# Designing an antibody Fv against bacterial small ribosomal subunit protein uS8

Target uS8, whose residues carry no prefix: MALTDPIADYLTRIRNAQMAGHRMVTIPASNLKKSITEILYAQGYILKYKFEETENKQGQILIALKYNQETKKPVIQKLKRVSRPGLRHYVKANELPSVINGLGTAVVSTSKGVLTEKAARKENVGGEVLFYVY

Starting Fv, with heavy (H:) and light (L:) chains each numbered sequentially: VH: QITLKESGPTLVKPTQTLTLTCTVSGFALTNFSVHWIRQPPGKALEWLGVIYGTYVVNYNAAFMSRLTITKDNSKNQVVLTMNNMDPVDTATYYCARPGRWGFSLDYWGQGTLVTVSS VL: DIQMTQSPSSLSASVGDRVTITCKASQDVYYVGAWYQQKPGKAPKLLIYDTSNRATGVPDRFSGSGYGTDFTFTISSLQPEDIATYFCQQDSNQLLTFGQGTKLEIK

A model of the two together, with the target as the first chain:
């Protein structure tokens, strides 16, 4: 079944797994999803990740979810899809958003790759704002 | 066969900039992170930083002001640059790669000793 | 930053002895602890990952346990070839932190 918004599906799978309290989530791979996953890891939102090959060469992404040990709540509090099919959201380098006064992260697809808004600002590039995470 | 090999100068004068290259084989830099670690003689391992497949970097805060990690995926090379070297920076420098899961470092280069002295 | 403190800093034991090394994290590092063996002049070798899993080719006498802040590495029956320095490591916060090491000698 074809997906209208593969990034929204990615975010929903993570959101649903966290609501269920699962340790792991498995997501069909793509290069864009792999890049997003590395950013989530580097920004401290997930505990581990792994990229696996599959027989159909689609591949899959395994994510170990991160929960606060004292409160048991997920480290990821919100995943907000921004740019979507039918209403893309592009910004110039000087229009890059700040999420919760810099406490959260905007993930941006740029000509230099998928970056956080802070990295995109440092590289002086704009792009498509994919989603916010905090 | 997965290999990593550090190369560069073995002697650097104080205040100079060190540039080390990690040349990798048997895997694609687009798929794996590469870490730099150093070990002063007789002392503990010190993690310096990491570069991911997406060119994202994380640095040890103690070295952040003078440390840069870059790479060229097509040349299978990861480059460490450290400014303003001091004799206390004398150490064996390693590059290393994690396995397929987590960031336990399964594969290490042989290391290169860098001496900082006049 | 997360600190990893190993105990003891050095240790001498006889062949066949059970050896235990501990590592304490300054804050919760979940199950992402690892243990390395390093012989003189060589790069470290991964022995244990994710607290308790042996790396490929690592003998059964090596084991690990723990969770959160307290981690234990055990050699059940010490062999002559186990002379080395042993390091713990964590990576729960995307920064790798190593313990200061434990030098193991055999009497």

All structures and binding effects described here are predictions, not measurements.

## The heavy-chain loops and their light-chain neighbors

Design 1. H:N58 grazes A42, while L:V32 rests against L47 and K48. What follows from H:N58R with L:V32F?

Result: The pair is predicted to be strongly deleterious, so the starting Fv remains the parent, the best design so far. No reliable complex emerges. Either larger side chain might crowd the interface.

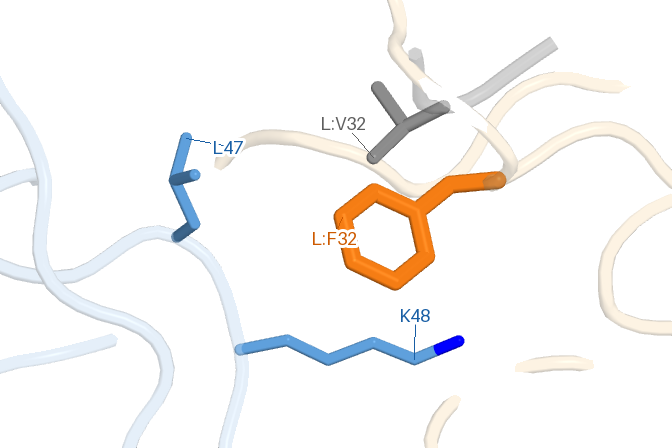
L:V32F near L47 and K48, with the old side chain gray, the new one orange and target residues blue. The close-ups each come from a single predicted structure, whose polar contacts are dashed; a bond that most other predictions lack is treated as absent in the text.

Design 2. H:R100 brushes Y49 and K50, and H:W101 lies across M24, K48, Y49, K50 and A64. How do H:R100S and H:W101D fare?

Result: They are predicted to be neutral and are not kept. Neither new residue holds a steady contact. The Fv shifts, losing hydrogen bonds to E38 and Y67 but making new contacts with E123, R23 and M24, which may compensate.

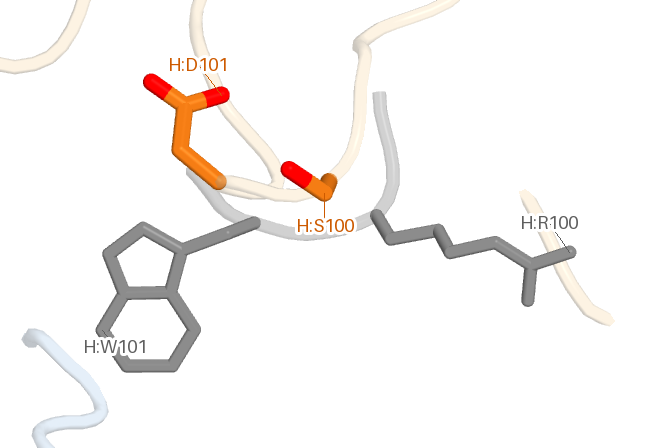
H:R100S and H:W101D, with the old binder overlaid on the new pose and no target residue close enough to draw.

Design 3. H:F103 contacts Y41 and Y49, and L:Q94 meets Y41, A42 and G44. What do H:F103H and L:Q94P do?

Result: This combination is predicted to be beneficial and becomes the parent. Histidine keeps both tyrosine contacts, while proline retains only A42. The contacts do not explain the gain, though proline may stiffen its loop.

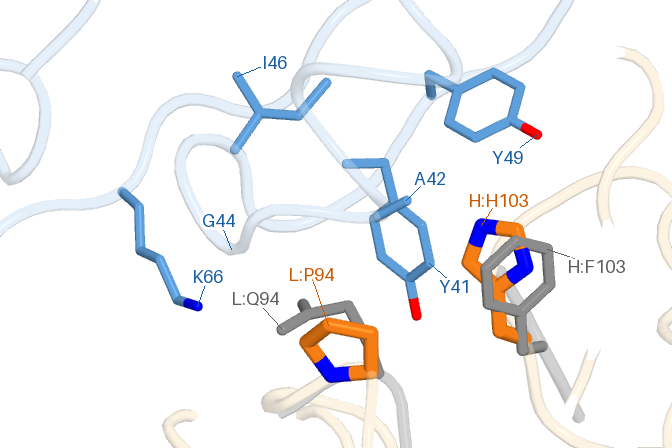
H:F103H and L:Q94P around Y41, A42, G44 and Y49.

Design 4. H:Y52 leans on the helix at E38, Y41 and A42, and H:W101 now also reaches L62. What comes of H:Y52L with H:W101D?

Result: A strongly deleterious effect is predicted, and the parent stands. The Fv cannot be placed with confidence. Aspartate probably cannot replace the broad tryptophan ring, and no compensating shift appears this time.

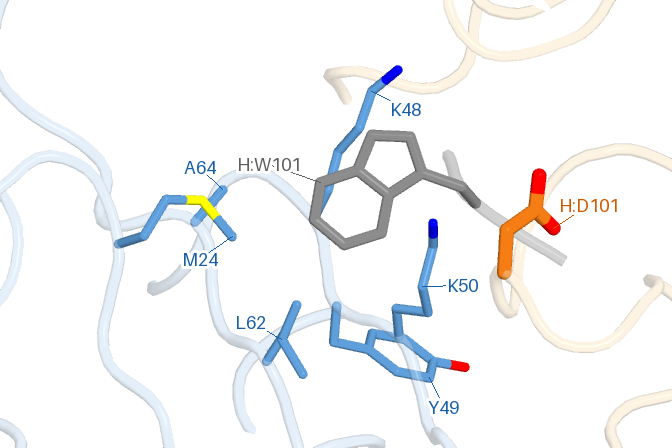
H:W101D beside M24, K48, Y49, K50, L62 and A64.

Design 5. H:W101 covers that same strand surface, and L:V32 touches L47. What if H:W101D accompanies L:V32D?

Result: The edits are predicted to be strongly deleterious and are dropped. No dependable pose is found. Despite the nearby target lysines, burying carboxylates against nonpolar atoms is probably costly.

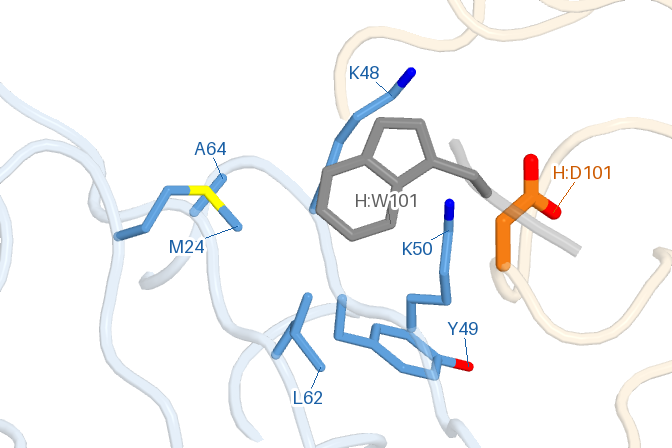
H:W101D with the target strand K48 to K50, plus M24, L62 and A64.

Design 6. H:Y52 contacts E38, Y41 and A42, while L:Y31 hydrogen-bonds to R23 and lies against L47 and K48. How does the parent respond to H:Y52R and L:Y31Q?

Result: The change is predicted to be strongly deleterious and is set aside. The binding arrangement becomes uncertain. Arginine could in principle pair with E38, but exchanging both rings for flexible polar chains may sacrifice too much packing.

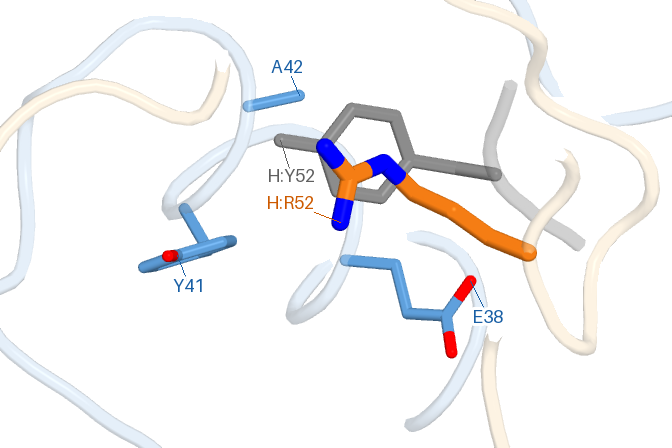
H:Y52R next to E38, Y41 and A42.

Design 7. Beside the helix contacts of H:Y52, the backbone of H:G53 hydrogen-bonds to E38. What is the effect of H:Y52L with H:G53I?

Result: Predicted to be strongly beneficial, these edits define the new parent. Leucine touches only E38, while isoleucine preserves the backbone bond and reaches F51. H:H103 leaves Y49, and L:D91 loses a backbone hydrogen bond to Y41. The added hydrophobic contact may outweigh these losses, although neither edit is tested alone.

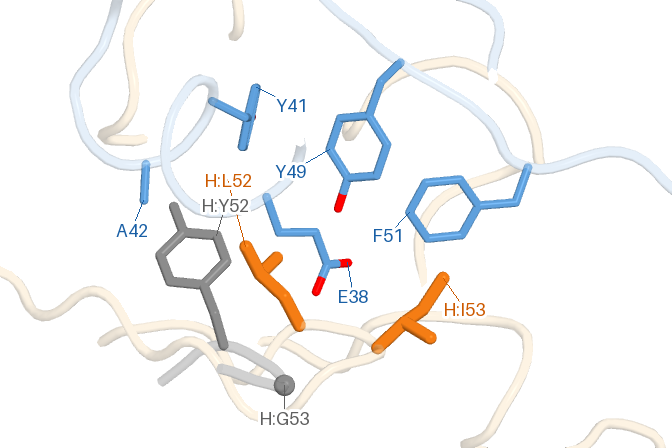
H:Y52L and H:G53I among E38, Y41, A42, Y49 and F51.

## The light-chain loops and CDR-H3

Design 8. L:Y30 sits against K66, Y67 and Q69, and the L:S92 backbone hydrogen-bonds to K66. What happens with L:Y30F and L:S92L?

Result: Together they are predicted to be strongly deleterious, leaving the parent unchanged. No trustworthy pose remains to show why. Losing the hydroxyls may matter, as may crowding between leucine and the ring.

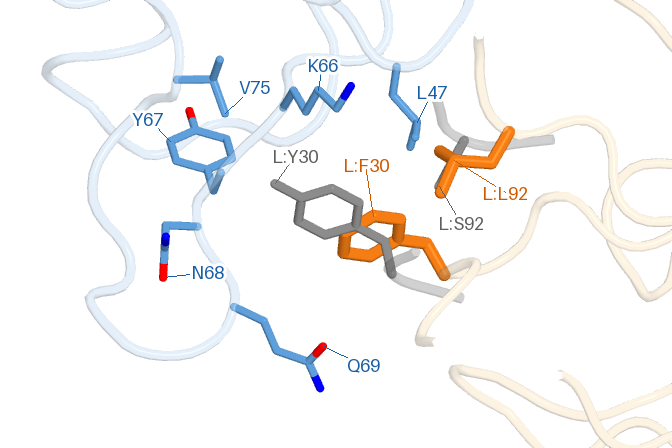
L:Y30F and L:S92L near L47, K66, Y67 and Q69.

Design 9. H:R100 skims Y49 and K50, and L:V29 only just reaches Q69. Where do H:R100S and L:V29I lead?

Result: The predicted effect is beneficial, and both edits join the parent. Serine keeps the faint contacts and isoleucine makes no steady one, but L:Y31 now settles onto L47 and K48. The gain may be indirect, through loop shape or reduced positive charge near the target lysines.

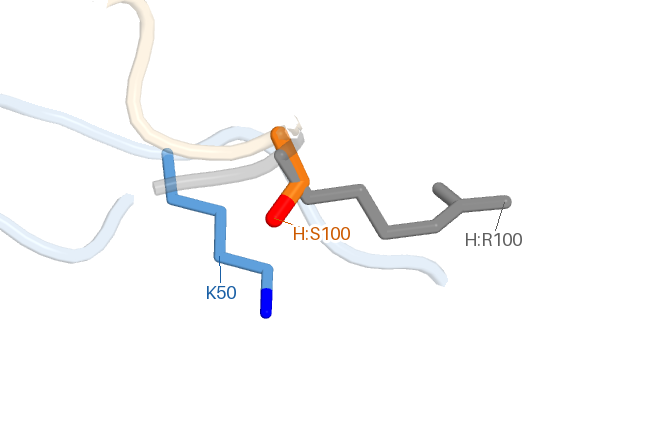
H:R100S beside K50.

Design 10. L:Y31 covers L47 and K48, and L:P94 now fits against Y41, A42 and G44. What do L:Y31K and L:P94K bring?

Result: They are predicted to be strongly deleterious and are discarded. L:K31 merely brushes Q69, and L:K94 grazes A42 and Q43. Lost packing and added positive charge near K48 and K66 are plausible causes.

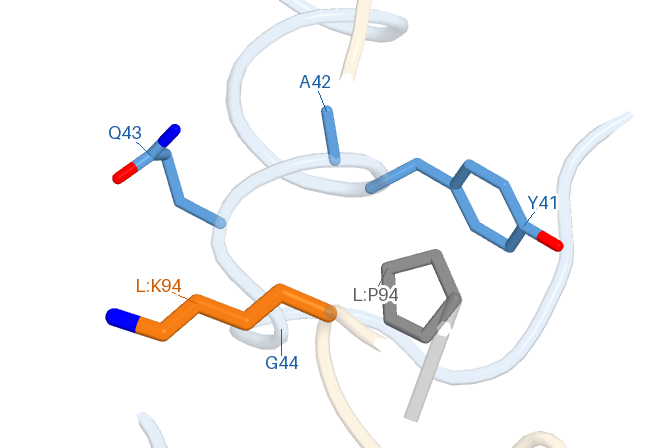
L:P94K alongside Y41, A42, Q43 and G44.

Design 11. H:W101 spans M24, K48, Y49, K50 and L62, while L:Y31 contacts L47 and K48. How does H:W101D combine with L:Y31K?

Result: The prediction is strongly deleterious, so the parent stays. No convincing complex forms, perhaps because both aromatic contacts around K48 disappear at once.

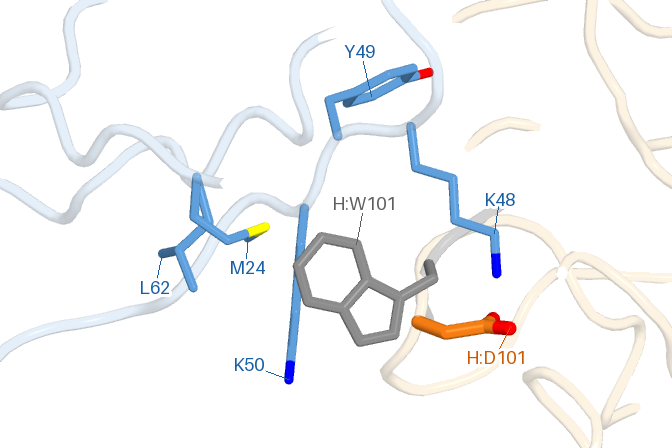
H:W101D facing M24, K48, Y49, K50 and L62.

Design 12. L:Y30 now rests on L47 and K66, and L:S92 bonds to K66 through its backbone. What about L:Y30G with L:S92Y?

Result: This exchange is predicted to be neutral and is not adopted. Glycine only skims Q69, and L:Y31 loses K48, but L:Y92 contacts L47 and K66 while keeping the backbone bond. One tyrosine appears to stand in for the other from a different loop.

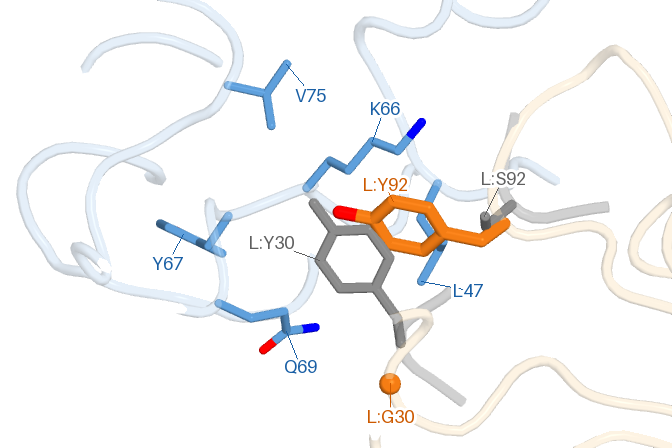
L:Y30G and L:S92Y around L47, K66, Y67, Q69 and V75.

## The E38 helix and the neighboring strands

Design 13. H:L52 touches E38, and H:W101 covers M24, K48 to K50, and L62. What results from H:L52F and H:W101Y?

Result: The pair is predicted to be strongly deleterious and goes no further. H:Y101 keeps just a faint contact with K48. Phenylalanine adds Y41 and A42, but H:T54 and H:V56 lose packing against E38. Tyrosine may be too small for the strand patch, while phenylalanine may displace CDR-H2.

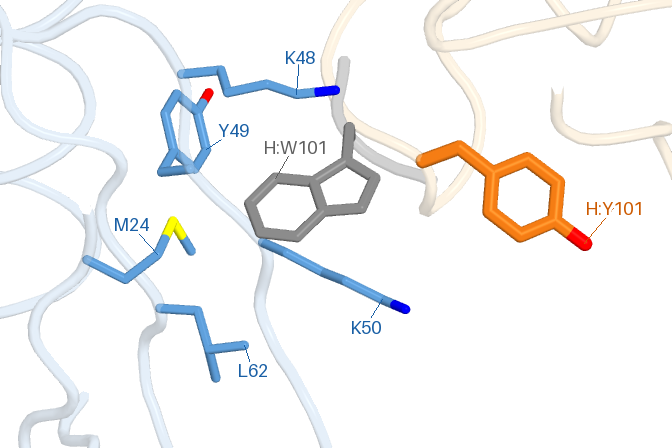
H:W101Y near M24, K48, Y49, K50 and L62.

Design 14. H:I53 contacts F51, and H:T54 contacts K34, S35 and E38. Both backbones hydrogen-bond to E38, as does the threonine hydroxyl. How do H:I53N and H:T54V perform?

Result: They are predicted to be deleterious, and the parent is retained. The backbone bonds and F51 contact survive, and H:Y55 gains a bond to the V114 backbone. Valine also reaches F51 but loses S35 and the side-chain bond to E38. The missing hydroxyl, or polar asparagine against F51, could explain the decline.

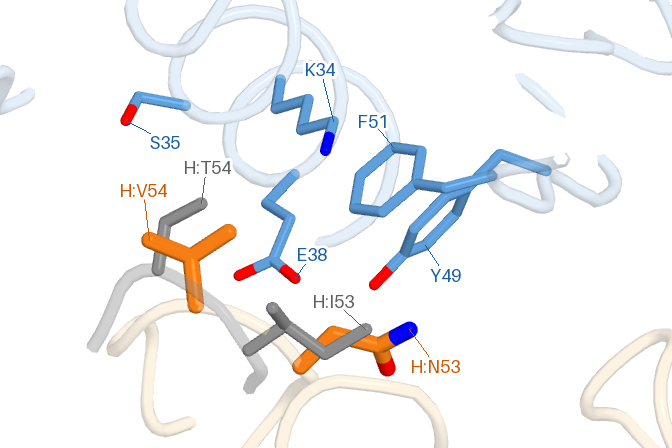
H:I53N and H:T54V with K34, S35, E38, Y49 and F51.

Design 15. H:L52 rests against E38, which H:Y55 touches lightly. What changes with H:L52F and H:Y55F?

Result: A strongly deleterious outcome is predicted, so neither edit is kept. H:F52 adds Y41, H:F55 has no steady contact, and H:V56 leaves E38. H:H103 regains Y41 and Y49, as it also does in design 13. The recurring pattern suggests that a ring at H:52 seats this parent less favorably, though both designs carry another edit.

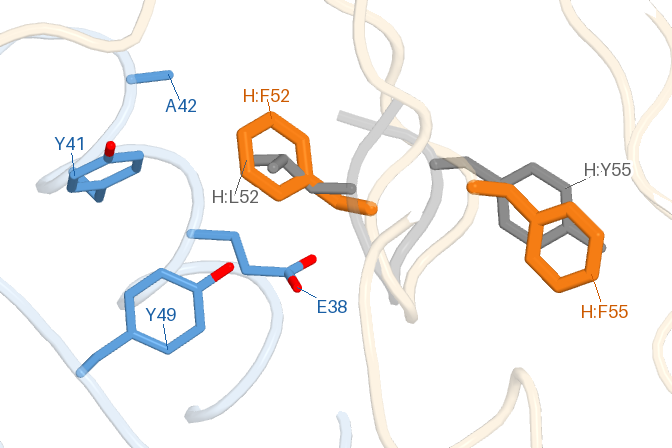
H:L52F and H:Y55F by E38, Y41, A42 and Y49.

Design 16. L:V32 contacts L47, and L:S92 makes its backbone bond to K66. What do L:V32N and L:S92V produce?

Result: The edits are predicted to be deleterious and are left out. Asparagine only grazes L47 and K48. L:V92 reaches L47 but loses the K66 bond, and H:H103 loses K48. Polar asparagine probably suits L47 poorly, and branched valine may reposition the backbone.

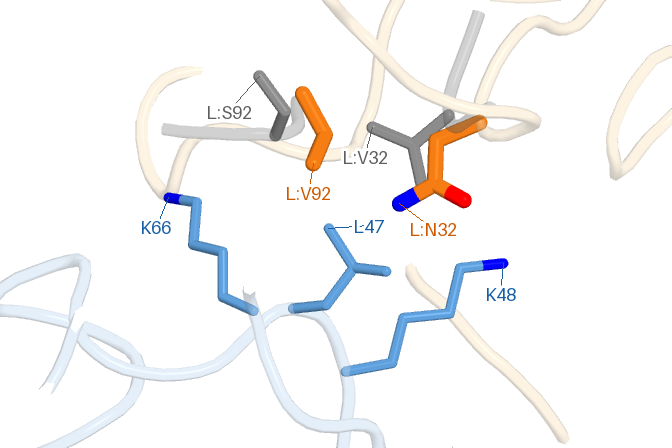
L:V32N and L:S92V near L47, K48 and K66.

## The whole interface

Design 9 is the best overall. Together, its edits H:Y52L, H:G53I, H:R100S, H:F103H, L:V29I and L:Q94P are predicted to be strongly beneficial relative to the start, with a confidently modelled interface.

Final sequence: VH: QITLKESGPTLVKPTQTLTLTCTVSGFALTNFSVHWIRQPPGKALEWLGVILITYVVNYNAAFMSRLTITKDNSKNQVVLTMNNMDPVDTATYYCARPGSWGHSLDYWGQGTLVTVSS VL: DIQMTQSPSSLSASVGDRVTITCKASQDIYYVGAWYQQKPGKAPKLLIYDTSNRATGVPDRFSGSGYGTDFTFTISSLQPEDIATYFCQQDSNPLLTFGQGTKLEIK

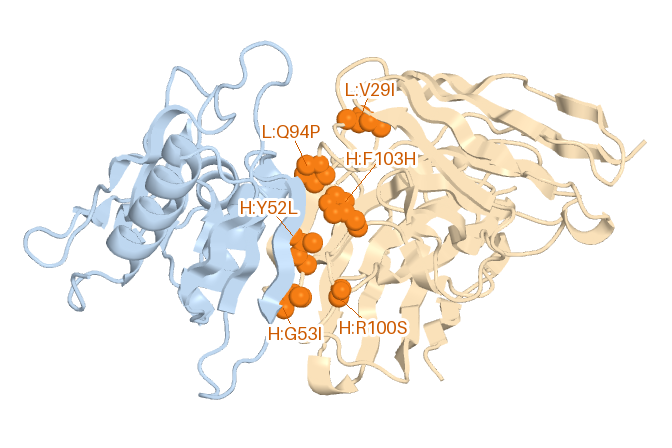
The final complex, with the target pale blue, the binder pale orange and side chains that differ from the start as orange spheres.

Because the edits come in pairs, preferences at single positions are inferences. Around E38, the predictions favor aliphatic H:L52, hydrophobic H:I53 reaching F51, and hydrogen bonds from the CDR-H2 backbone and the H:T54 hydroxyl. Compact L:P94 suits the end of the helix.

On the strands, they favor the broad ring of H:W101, with H:H103 bonding to the L47 backbone and L:D50 forming a salt bridge with K48. Aromatic L:Y31 and small, nonpolar L:V32 cover L47. K66 takes a backbone bond from L:92 and packing from a tyrosine at either L:30 or L:92.

The predictions generally disfavor charged or flexible polar replacements at H:101, L:31 and L:32, although a shifted pose tolerates H:W101D once. They also argue against lysine at L:94, a bulky ring at L:32 and phenylalanine at H:52 beside H:I53, even though that last edit adds contacts.